The target is the chemotaxis protein CheW from Haloarculaceae.

Target sequence: MSGGTATVDAPEQVLVFSLGADRFCVGIDRIDEIVEADTVSSLPGAPPLVEGVMNLRGETTTVIDPSSVLDGDSTATTRQVIIFDTDDDRKVGWLVDRVHRVEDLADPETEPVEDNQYVEGILQTDDGFVLWVAPGPVHSRLD

Starting minibinder: SRRARIRKRMRILAGVMKVGRQNMAELKEEYRKSGGAMSREEFERRFKNLRTWYFAARAEYLSLKAQL

Structure prediction before any mutation:
């Protein structure tokens, strides 16, 4: 299909989460699991994006705080870590205030967001609008 | 593989179910502590949504489990 060569299609399923009062989502295919934040070990002297590390089944996972990158009003009350698969086999986790749900998107309307490389667009969900995040650009900040 | 993808999806849904139970418990406590700031109608609407999301995740989890 010639019309599909440059399109970014919304994922069929997303995980909805929050940073403060703001709602975000990522395609569920980018996610490995969801775990509690209570096992994150802080690293003094780490880059500002990096919150710390955690051990998952014997492997070290880098945990980042995405709130500054996504302009969220994150509170000190972080609840979960979303673990992502990356293209280079490293494990990266995002500290989020709250994971809410998986939502199925049947032909969703998307609105583009200009001048924000971290956000693919705005999606209408059953519970309002959410910002659809591109994990790749966020993770590239670790390079 | 197909089985690995199914198991990964189930792991995510198990996490969502656990969070859903926590969110329902926290909403009940928020309502109790609200001192009337949250109306009964608001509480019931929000709780119904959380319950619906929880059971949707559970239904998908069980459907995937049956495929293994």
């Amino acid at each position: 299909m010639s019309g599909g060569t440059a399109t970014v299609d919304a994922p069929e399923q997303v995980l909805v989460f929050s940073l403060g009062a703001d709602r975000f989502c990522v395609g569920i295919d980018r996610i490995d699991e969801i775990v509690e934040a209570d096992t994150v070990s802080s690293l003094p002297g780490a880059p500002p994006l990096v919150e710390g590390v955690m051990n998952l089944r014997g492997e070290t996972t880098t945990v980042i705080d995405p709130s500054s990158v996504l302009d969220g009003d994150s509170t000190a009350t972080t609840r979960q870590v979303i673990i992502f698969d990356t293209d280079d086999d490293r494990k990266v986790g995002w500290l989020v205030d709250r994971v809410h749900r998986v939502e199925d998107l049947a032909d969703p309307e998307t609105e583009p967001v200009e001048d924000n490389q971290y956000v693919e667009g705005i999606l209408q969900t059953d519970d309002g609008f959410v910002l659809w995040v591109a994990p790749g650009p966020v993770h590239s900040r670790l390079d | 593989s197909r089985r690995a993808r199914i198991r990964k999806r189930m792991r995510i849904l198990a996490g969502v179910m656990k969070v859903g139970r926590q969110n329902m418990a926290e909403l009940k406590e928020e309502y109790r502590k609200s001192g009337g700031a949250m109306s009964r109608e608001e509480f019931e609407r929000r709780f119904k949504n959380l319950r619906t999301w929880y059971f949707a995740a559970r239904a998908e989890y069980l459907s995937l489990k049956a495929q293994l």

Every structure and outcome here reflects a computer model's view of the interface, and none is a laboratory measurement.

What happens when the binder takes R11D, L13I and Q22N together? Its Arg11 forms a salt bridge and a backbone hydrogen bond with the target's Asp32 and touches Glu33, its Leu13 rests on the target's Val102, and its Gln22 hydrogen-bonds to the target's Glu36. The design scores far below the starting binder, which remains the baseline, the best design so far. The model cannot place it reliably. An aspartate facing two acidic residues is a plausible cause, though the swaps cannot be separated.

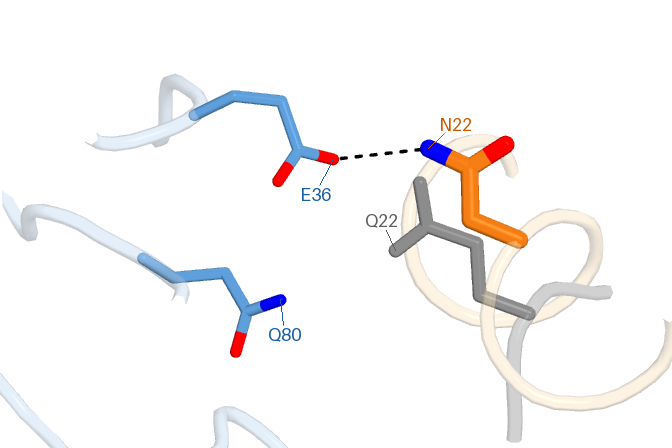
Q22N near the target's Glu36 and Gln80, with the old side chain in gray, the new one in orange and target residues in blue. Each close-up shows one of several predicted models, with close polar atoms joined by dashes; the text follows the consensus of the predictions, so the two can differ.

How does E26Y fare, given that the binder's Glu26 forms salt bridges with the target's Arg79 and Arg98? It is predicted to strengthen binding and becomes the baseline. Tyr26 lies against Arg98, while the binder's Asn23 trades its contacts with Arg98 for a hydrogen bond to the target's Gln80. An aromatic ring can cover an arginine side chain, which may make up for the lost charge pairs.

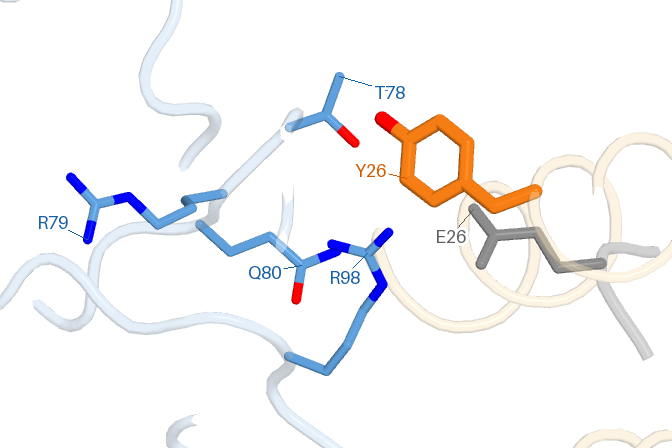
E26Y beside the target's Thr78, Arg79, Gln80 and Arg98.

What about R9N, R11G and E60T? The binder's Arg9 hydrogen-bonds to the target's Gln13, touches Ile28 and pairs with Asp29. Its Arg11 holds the target's Asp32, and its Glu60 hydrogen-bonds to Gln13 near the like-charged Asp104. The result is a large predicted loss. Asn9 only grazes Gln13 and Ile28, and neither Gly11 nor Thr60 keeps a lasting contact. Shorter side chains probably cannot span these gaps, and glycine may also loosen the helix.

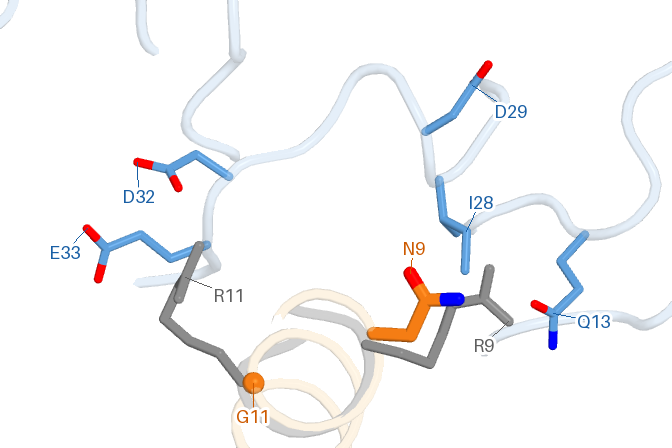
R9N and R11G with the target's Gln13, Ile28, Asp29, Asp32 and Glu33.

The binder's Asn23 hydrogen-bonds to the target's Gln80 and the backbone of Val99, so what does N23L do? The calculation strongly disfavors it and finds no dependable placement for the binder. Leucine is similar in size but its side chain cannot hydrogen-bond, so it would likely leave those polar groups covered and without a partner.

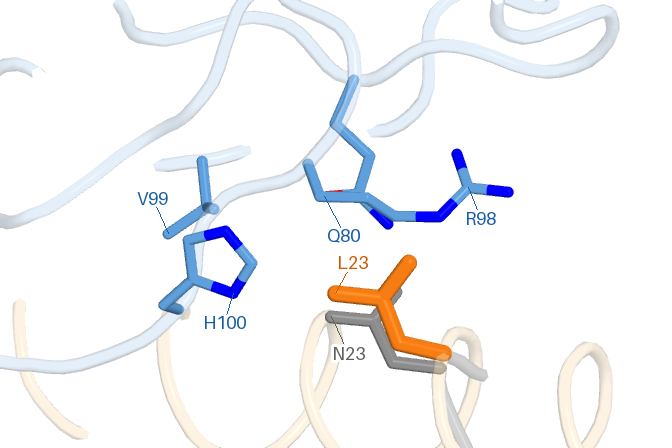
N23L, overlaid on the earlier design's pose, near the target's Gln80, Arg98, Val99 and His100.

What follows from A56K, on the binder's second helix, where Ala56 has no regular contact with the target? The swap is predicted to weaken binding. Lys56 finds no lasting partner either. Elsewhere, the binder's Lys18 meets the target's Glu36 and its Trp53 leaves the target's His100, but these shifts do not clearly explain the result.

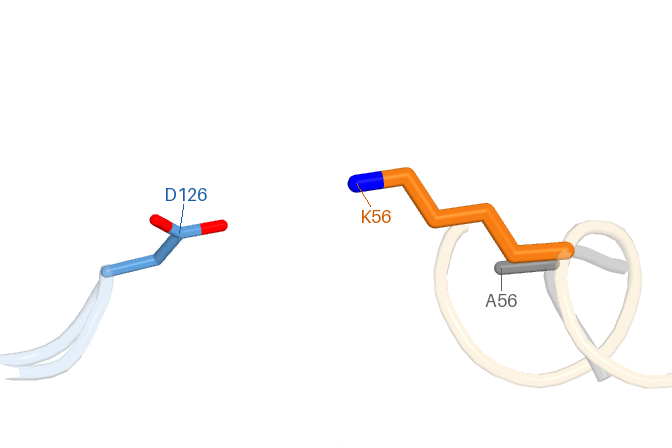
A56K and the target's Asp126.

How does the model treat Q22E, where the binder's Gln22 touches and hydrogen-bonds to the target's Glu36? It predicts much weaker binding. Glu22 puts its negative charge close to that of Glu36. The shape hardly changes, but a hydrogen-bond donor has become an acid, so repulsion probably replaces attraction.

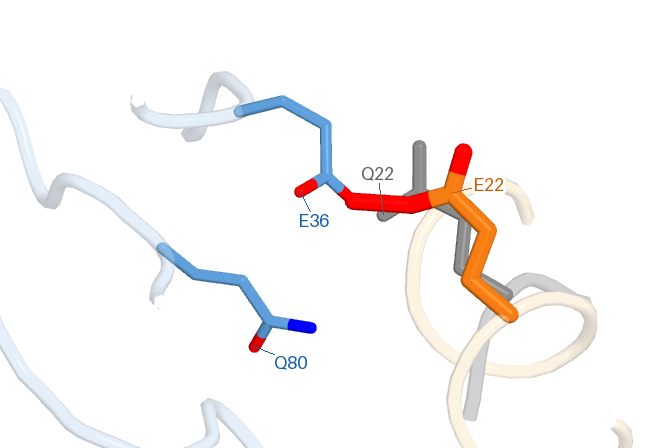
Q22E next to the target's Glu36 and Gln80.

What comes of combining K8R, R11A and E60W? The binder's Lys8 pairs with the target's Asp85 and hydrogen-bonds to the backbone of Asp29 and Ile31, while its Arg11 engages the target's Asp32 and its Glu60 the target's Gln13. This design falls far below the baseline, with no trustworthy binding arrangement. Alanine cannot supply the salt bridge at position 11, though the bulkier residues at 8 and 60 could also be responsible.

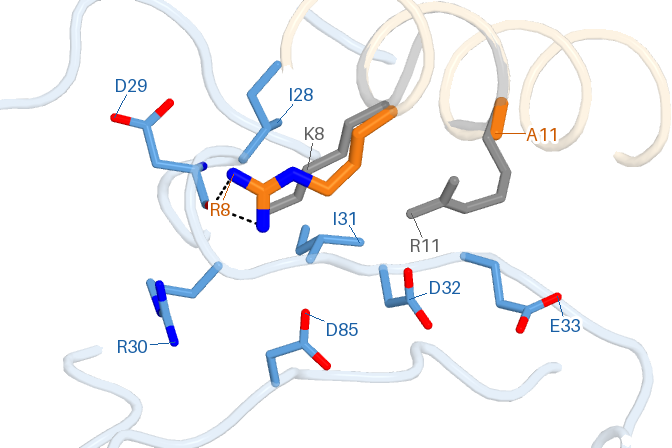
K8R and R11A alongside the target's stretch from Ile28 to Glu33 and its Asp85.

And what does R11Y do alone, replacing the binder arginine that holds the target's Asp32 and touches Glu33? It is predicted to be very harmful. Tyr11 touches and hydrogen-bonds to Glu33, but both links to Asp32 are gone. This single swap suggests that the acidic patch wants a positive charge, for which a neutral hydrogen bond is a poor substitute.

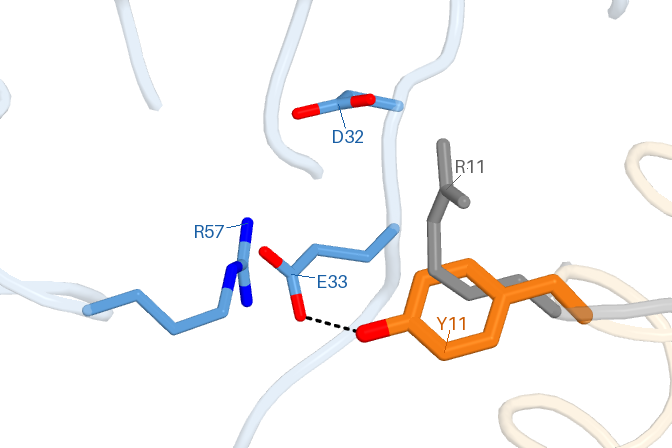
R11Y with the target's Asp32, Glu33 and Arg57.

What if Q22H puts a histidine where the binder's glutamine hydrogen-bonds to the target's Glu36? The predicted loss is large. His22 scarcely reaches Glu36, and farther away the binder's Leu13 leaves the target's Val102 and its Glu60 leaves the target's Gln13. Histidine can donate a hydrogen bond, but its rigid ring may be unable to aim one here, and the whole binder may shift.

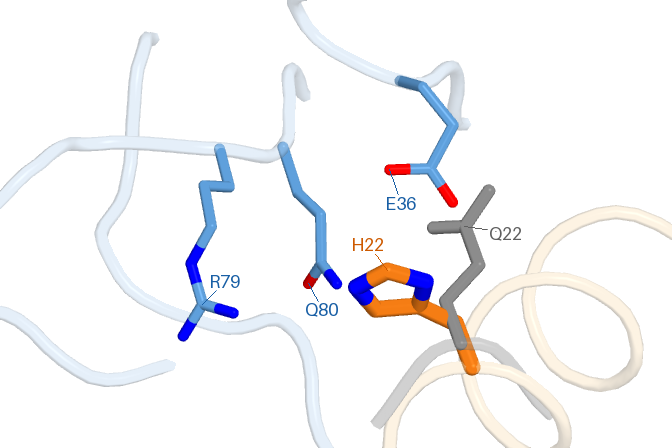
Q22H near the target's Glu36, Arg79 and Gln80.

How does R9Y compare, replacing the binder arginine that contacts the target's Gln13, Ile28 and Asp29? It scores above the baseline and takes its place, carrying Tyr26 along. Tyr9 keeps the contact with Ile28 but gives up the hydrogen bond and salt bridge, and the binder's Glu60 also loses its bond to Gln13. Covering hydrophobic Ile28 with a broad ring seems to be worth more here than those polar links.

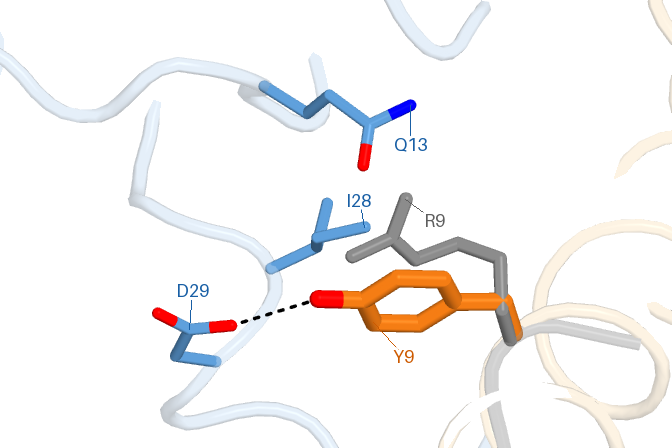
R9Y beside the target's Gln13, Ile28 and Asp29.

With Tyr9 in place, what does N23L do to a binder whose Asn23 still bonds to the target's Gln80 and Val99 backbone? Again it is predicted to weaken binding greatly, and the binder's position is left uncertain. The same result in both backgrounds supports the idea that this spot needs hydrogen bonds.

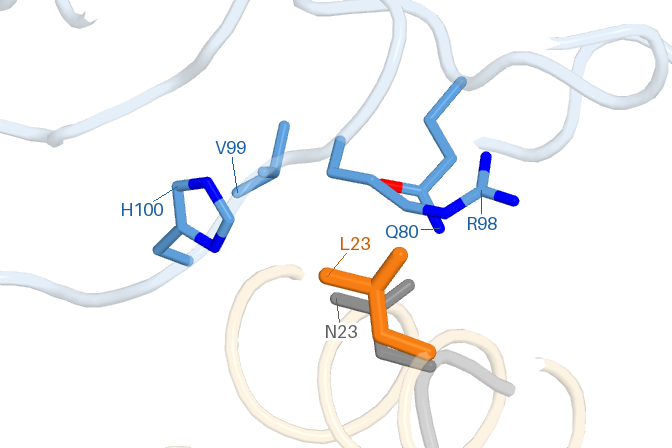
N23L in the Tyr9 design, overlaid on the earlier pose, with the target's Gln80, Arg98, Val99 and His100.

What difference does V19I make, adding one carbon where the binder's Val19 nestles against the target's Gln80 and Val99? The calculation disfavors it by a wide margin. Ile19 keeps Gln80 and reaches Ile34 but loses Val99. The space seems closely fitted to valine, so that even a slightly larger side chain must sit differently.

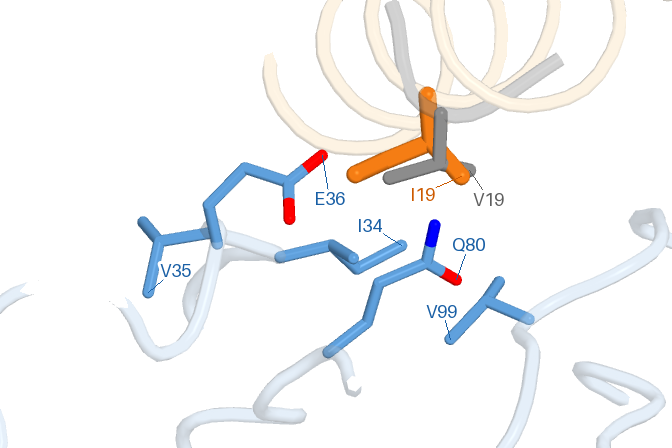
V19I among the target's Ile34, Val35, Glu36, Gln80 and Val99.

How do L13F, G15A and Y26E work together? The binder's Leu13 touches the target's Val102, its Gly15 only brushes the target's Ile34, and its Tyr26 lies against the target's Thr78 and Arg98. The combination is a predicted gain and becomes the baseline, keeping Tyr9. Phe13 spans Ile28 and Val102, Ala15 settles against Ile34, and Glu26 restores the salt bridges to Arg79 and Arg98. The binder's Asn23 returns from Gln80 to Arg98, its Trp53 regains the target's Asp127 and its Glu60 regains Gln13, while its Gln22 and Lys8 lose some contact. Fuller hydrophobic packing may explain the gain, but this design alone cannot assign credit or show that glutamate beats tyrosine at 26.

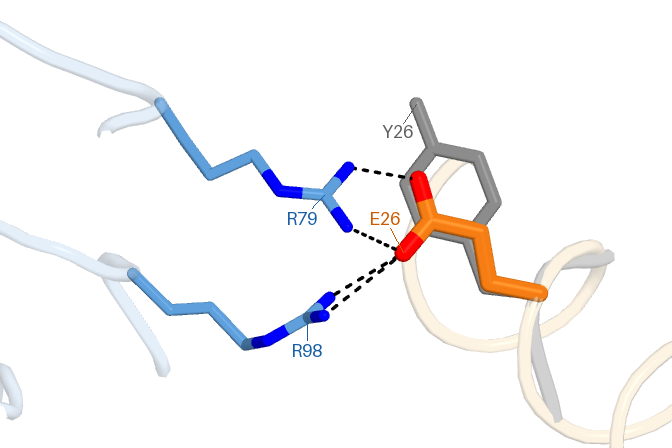
Y26E with the target's Arg79 and Arg98, the old binder overlaid on the new pose.

What is the effect of I12Y, F13Y and Q22M? The binder's Ile12 sits against the target's Ile31, its Phe13 covers the target's Ile28 and Val102, and its Gln22 now only skims the target's Glu36 and Gln80. The design scores far below the baseline, and the model settles on no reliable complex. The tyrosines may crowd the hydrophobic patch or bury their hydroxyls there, although Met22 could contribute too.

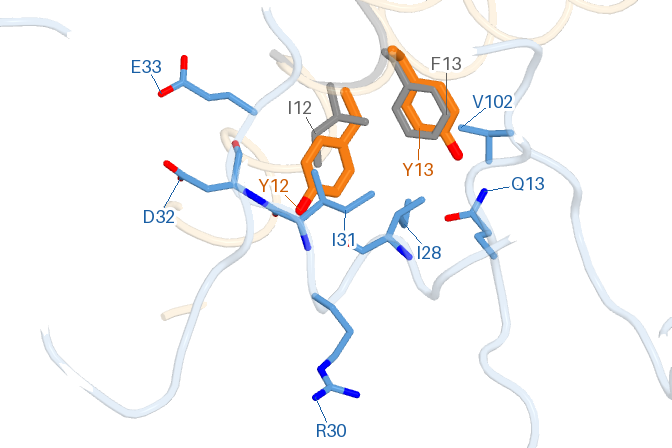
I12Y and F13Y, overlaid on the earlier pose, near the target's Gln13, Ile28, Ile31 and Val102.

What does E60N change, where the binder's Glu60 hydrogen-bonds to the target's Gln13 and sits near the negative Asp104? It is predicted to be harmless, scoring about level with the baseline, which keeps Glu60. Asn60 preserves the hydrogen bond and removes the like-charge pairing. That repulsion apparently costs little, perhaps because water screens it.

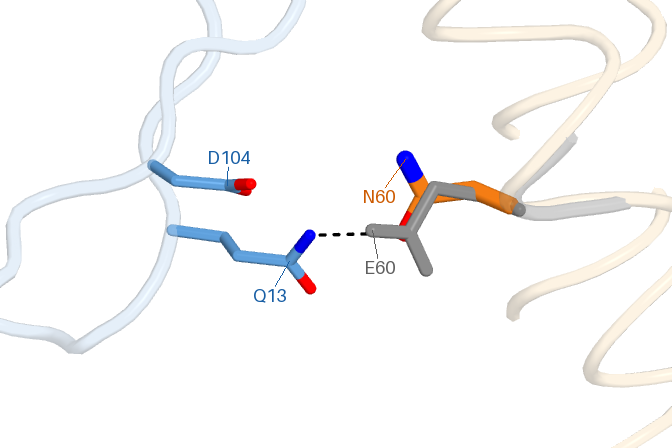
E60N with the target's Gln13 and Asp104.

Where do Y9Q, I12Y and N23Q lead? The binder's Tyr9 touches the target's Ile28 and Asp29, its Ile12 touches the target's Ile31, and its Asn23 bonds to the target's Arg98 and Val99 backbone. They bring a large predicted loss, with no convincing placement of the binder. Removing the ring at 9, adding bulk at 12 and lengthening the amide at 23 could each disturb the fit, and their effects cannot be untangled.

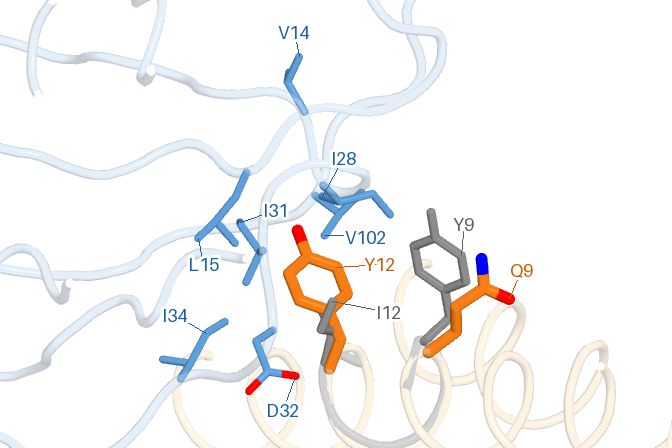
I12Y and Y9Q, overlaid on the earlier pose, near the target's Leu15, Ile28, Ile31, Ile34 and Val102.

What happens with F13L alone, which puts leucine back where the binder's Phe13 spans the target's Ile28 and Val102? The design is strongly disfavored by the calculation. Leu13 reaches only Val102, and although the binder's Ile12 picks up Ile28, that does not appear to compensate. This isolates Phe13 as important in this background, probably because its ring bridges both hydrophobic residues.

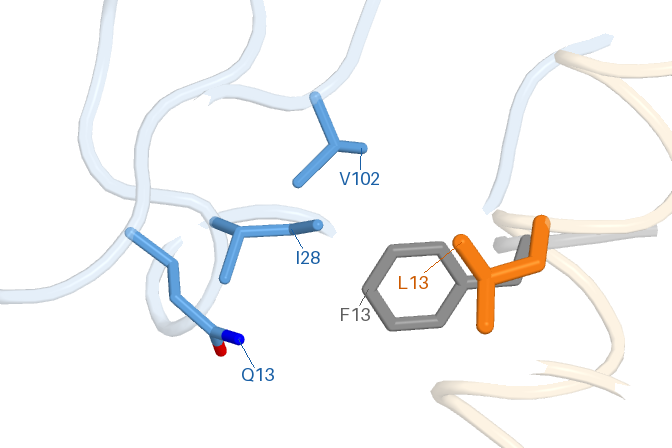
F13L beside the target's Gln13, Ile28 and Val102.

The best design overall is therefore the one carrying R9Y, L13F and G15A, with position 26 back at its original glutamate. It scores far above the start, and its interface is predicted with confidence.

Final sequence: SRRARIRKYMRIFAAVMKVGRQNMAELKEEYRKSGGAMSREEFERRFKNLRTWYFAARAEYLSLKAQL

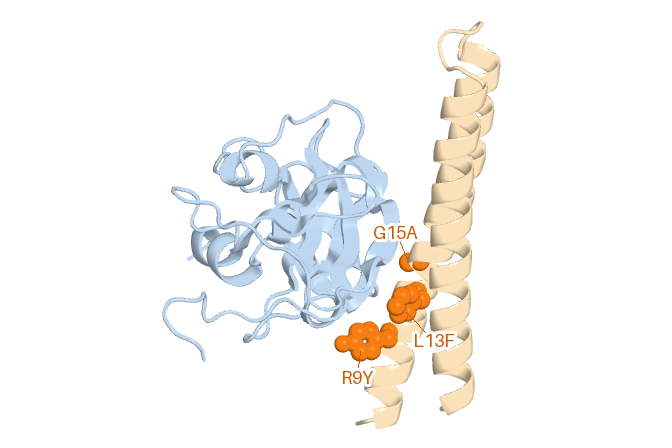
The final complex, with the target in pale blue, the binder in pale orange and the side chains that differ from the start as orange spheres.

The predictions favor a binder whose first helix covers the target's hydrophobic residues with well-fitted side chains. That means aromatic rings at binder positions 9 and 13, over Ile28 and Val102, and valine at 19 against Gln80 and Val99. The best design also has Ile12 against the target's Ile31 and Ala15 against its Ile34, though neither was tested alone.

Around this core, the calculation favors arginine at binder position 11 for the target's Asp32, glutamine at 22 near Glu36, and asparagine at 23 for the Val99 backbone, with the binder's Lys8 also pairing with Asp85. Position 26 can meet the target's Arg98 with either glutamate or tyrosine. On the second helix, Trp53 lies against the target's Arg101 and Asp127, and position 60 accepts glutamate or asparagine. The predictions advise against losing the positive charge at 11, shrinking the ring at 13 to leucine, enlarging Val19, placing an acid or histidine at 22, making 23 hydrophobic, or adding lysine at 56.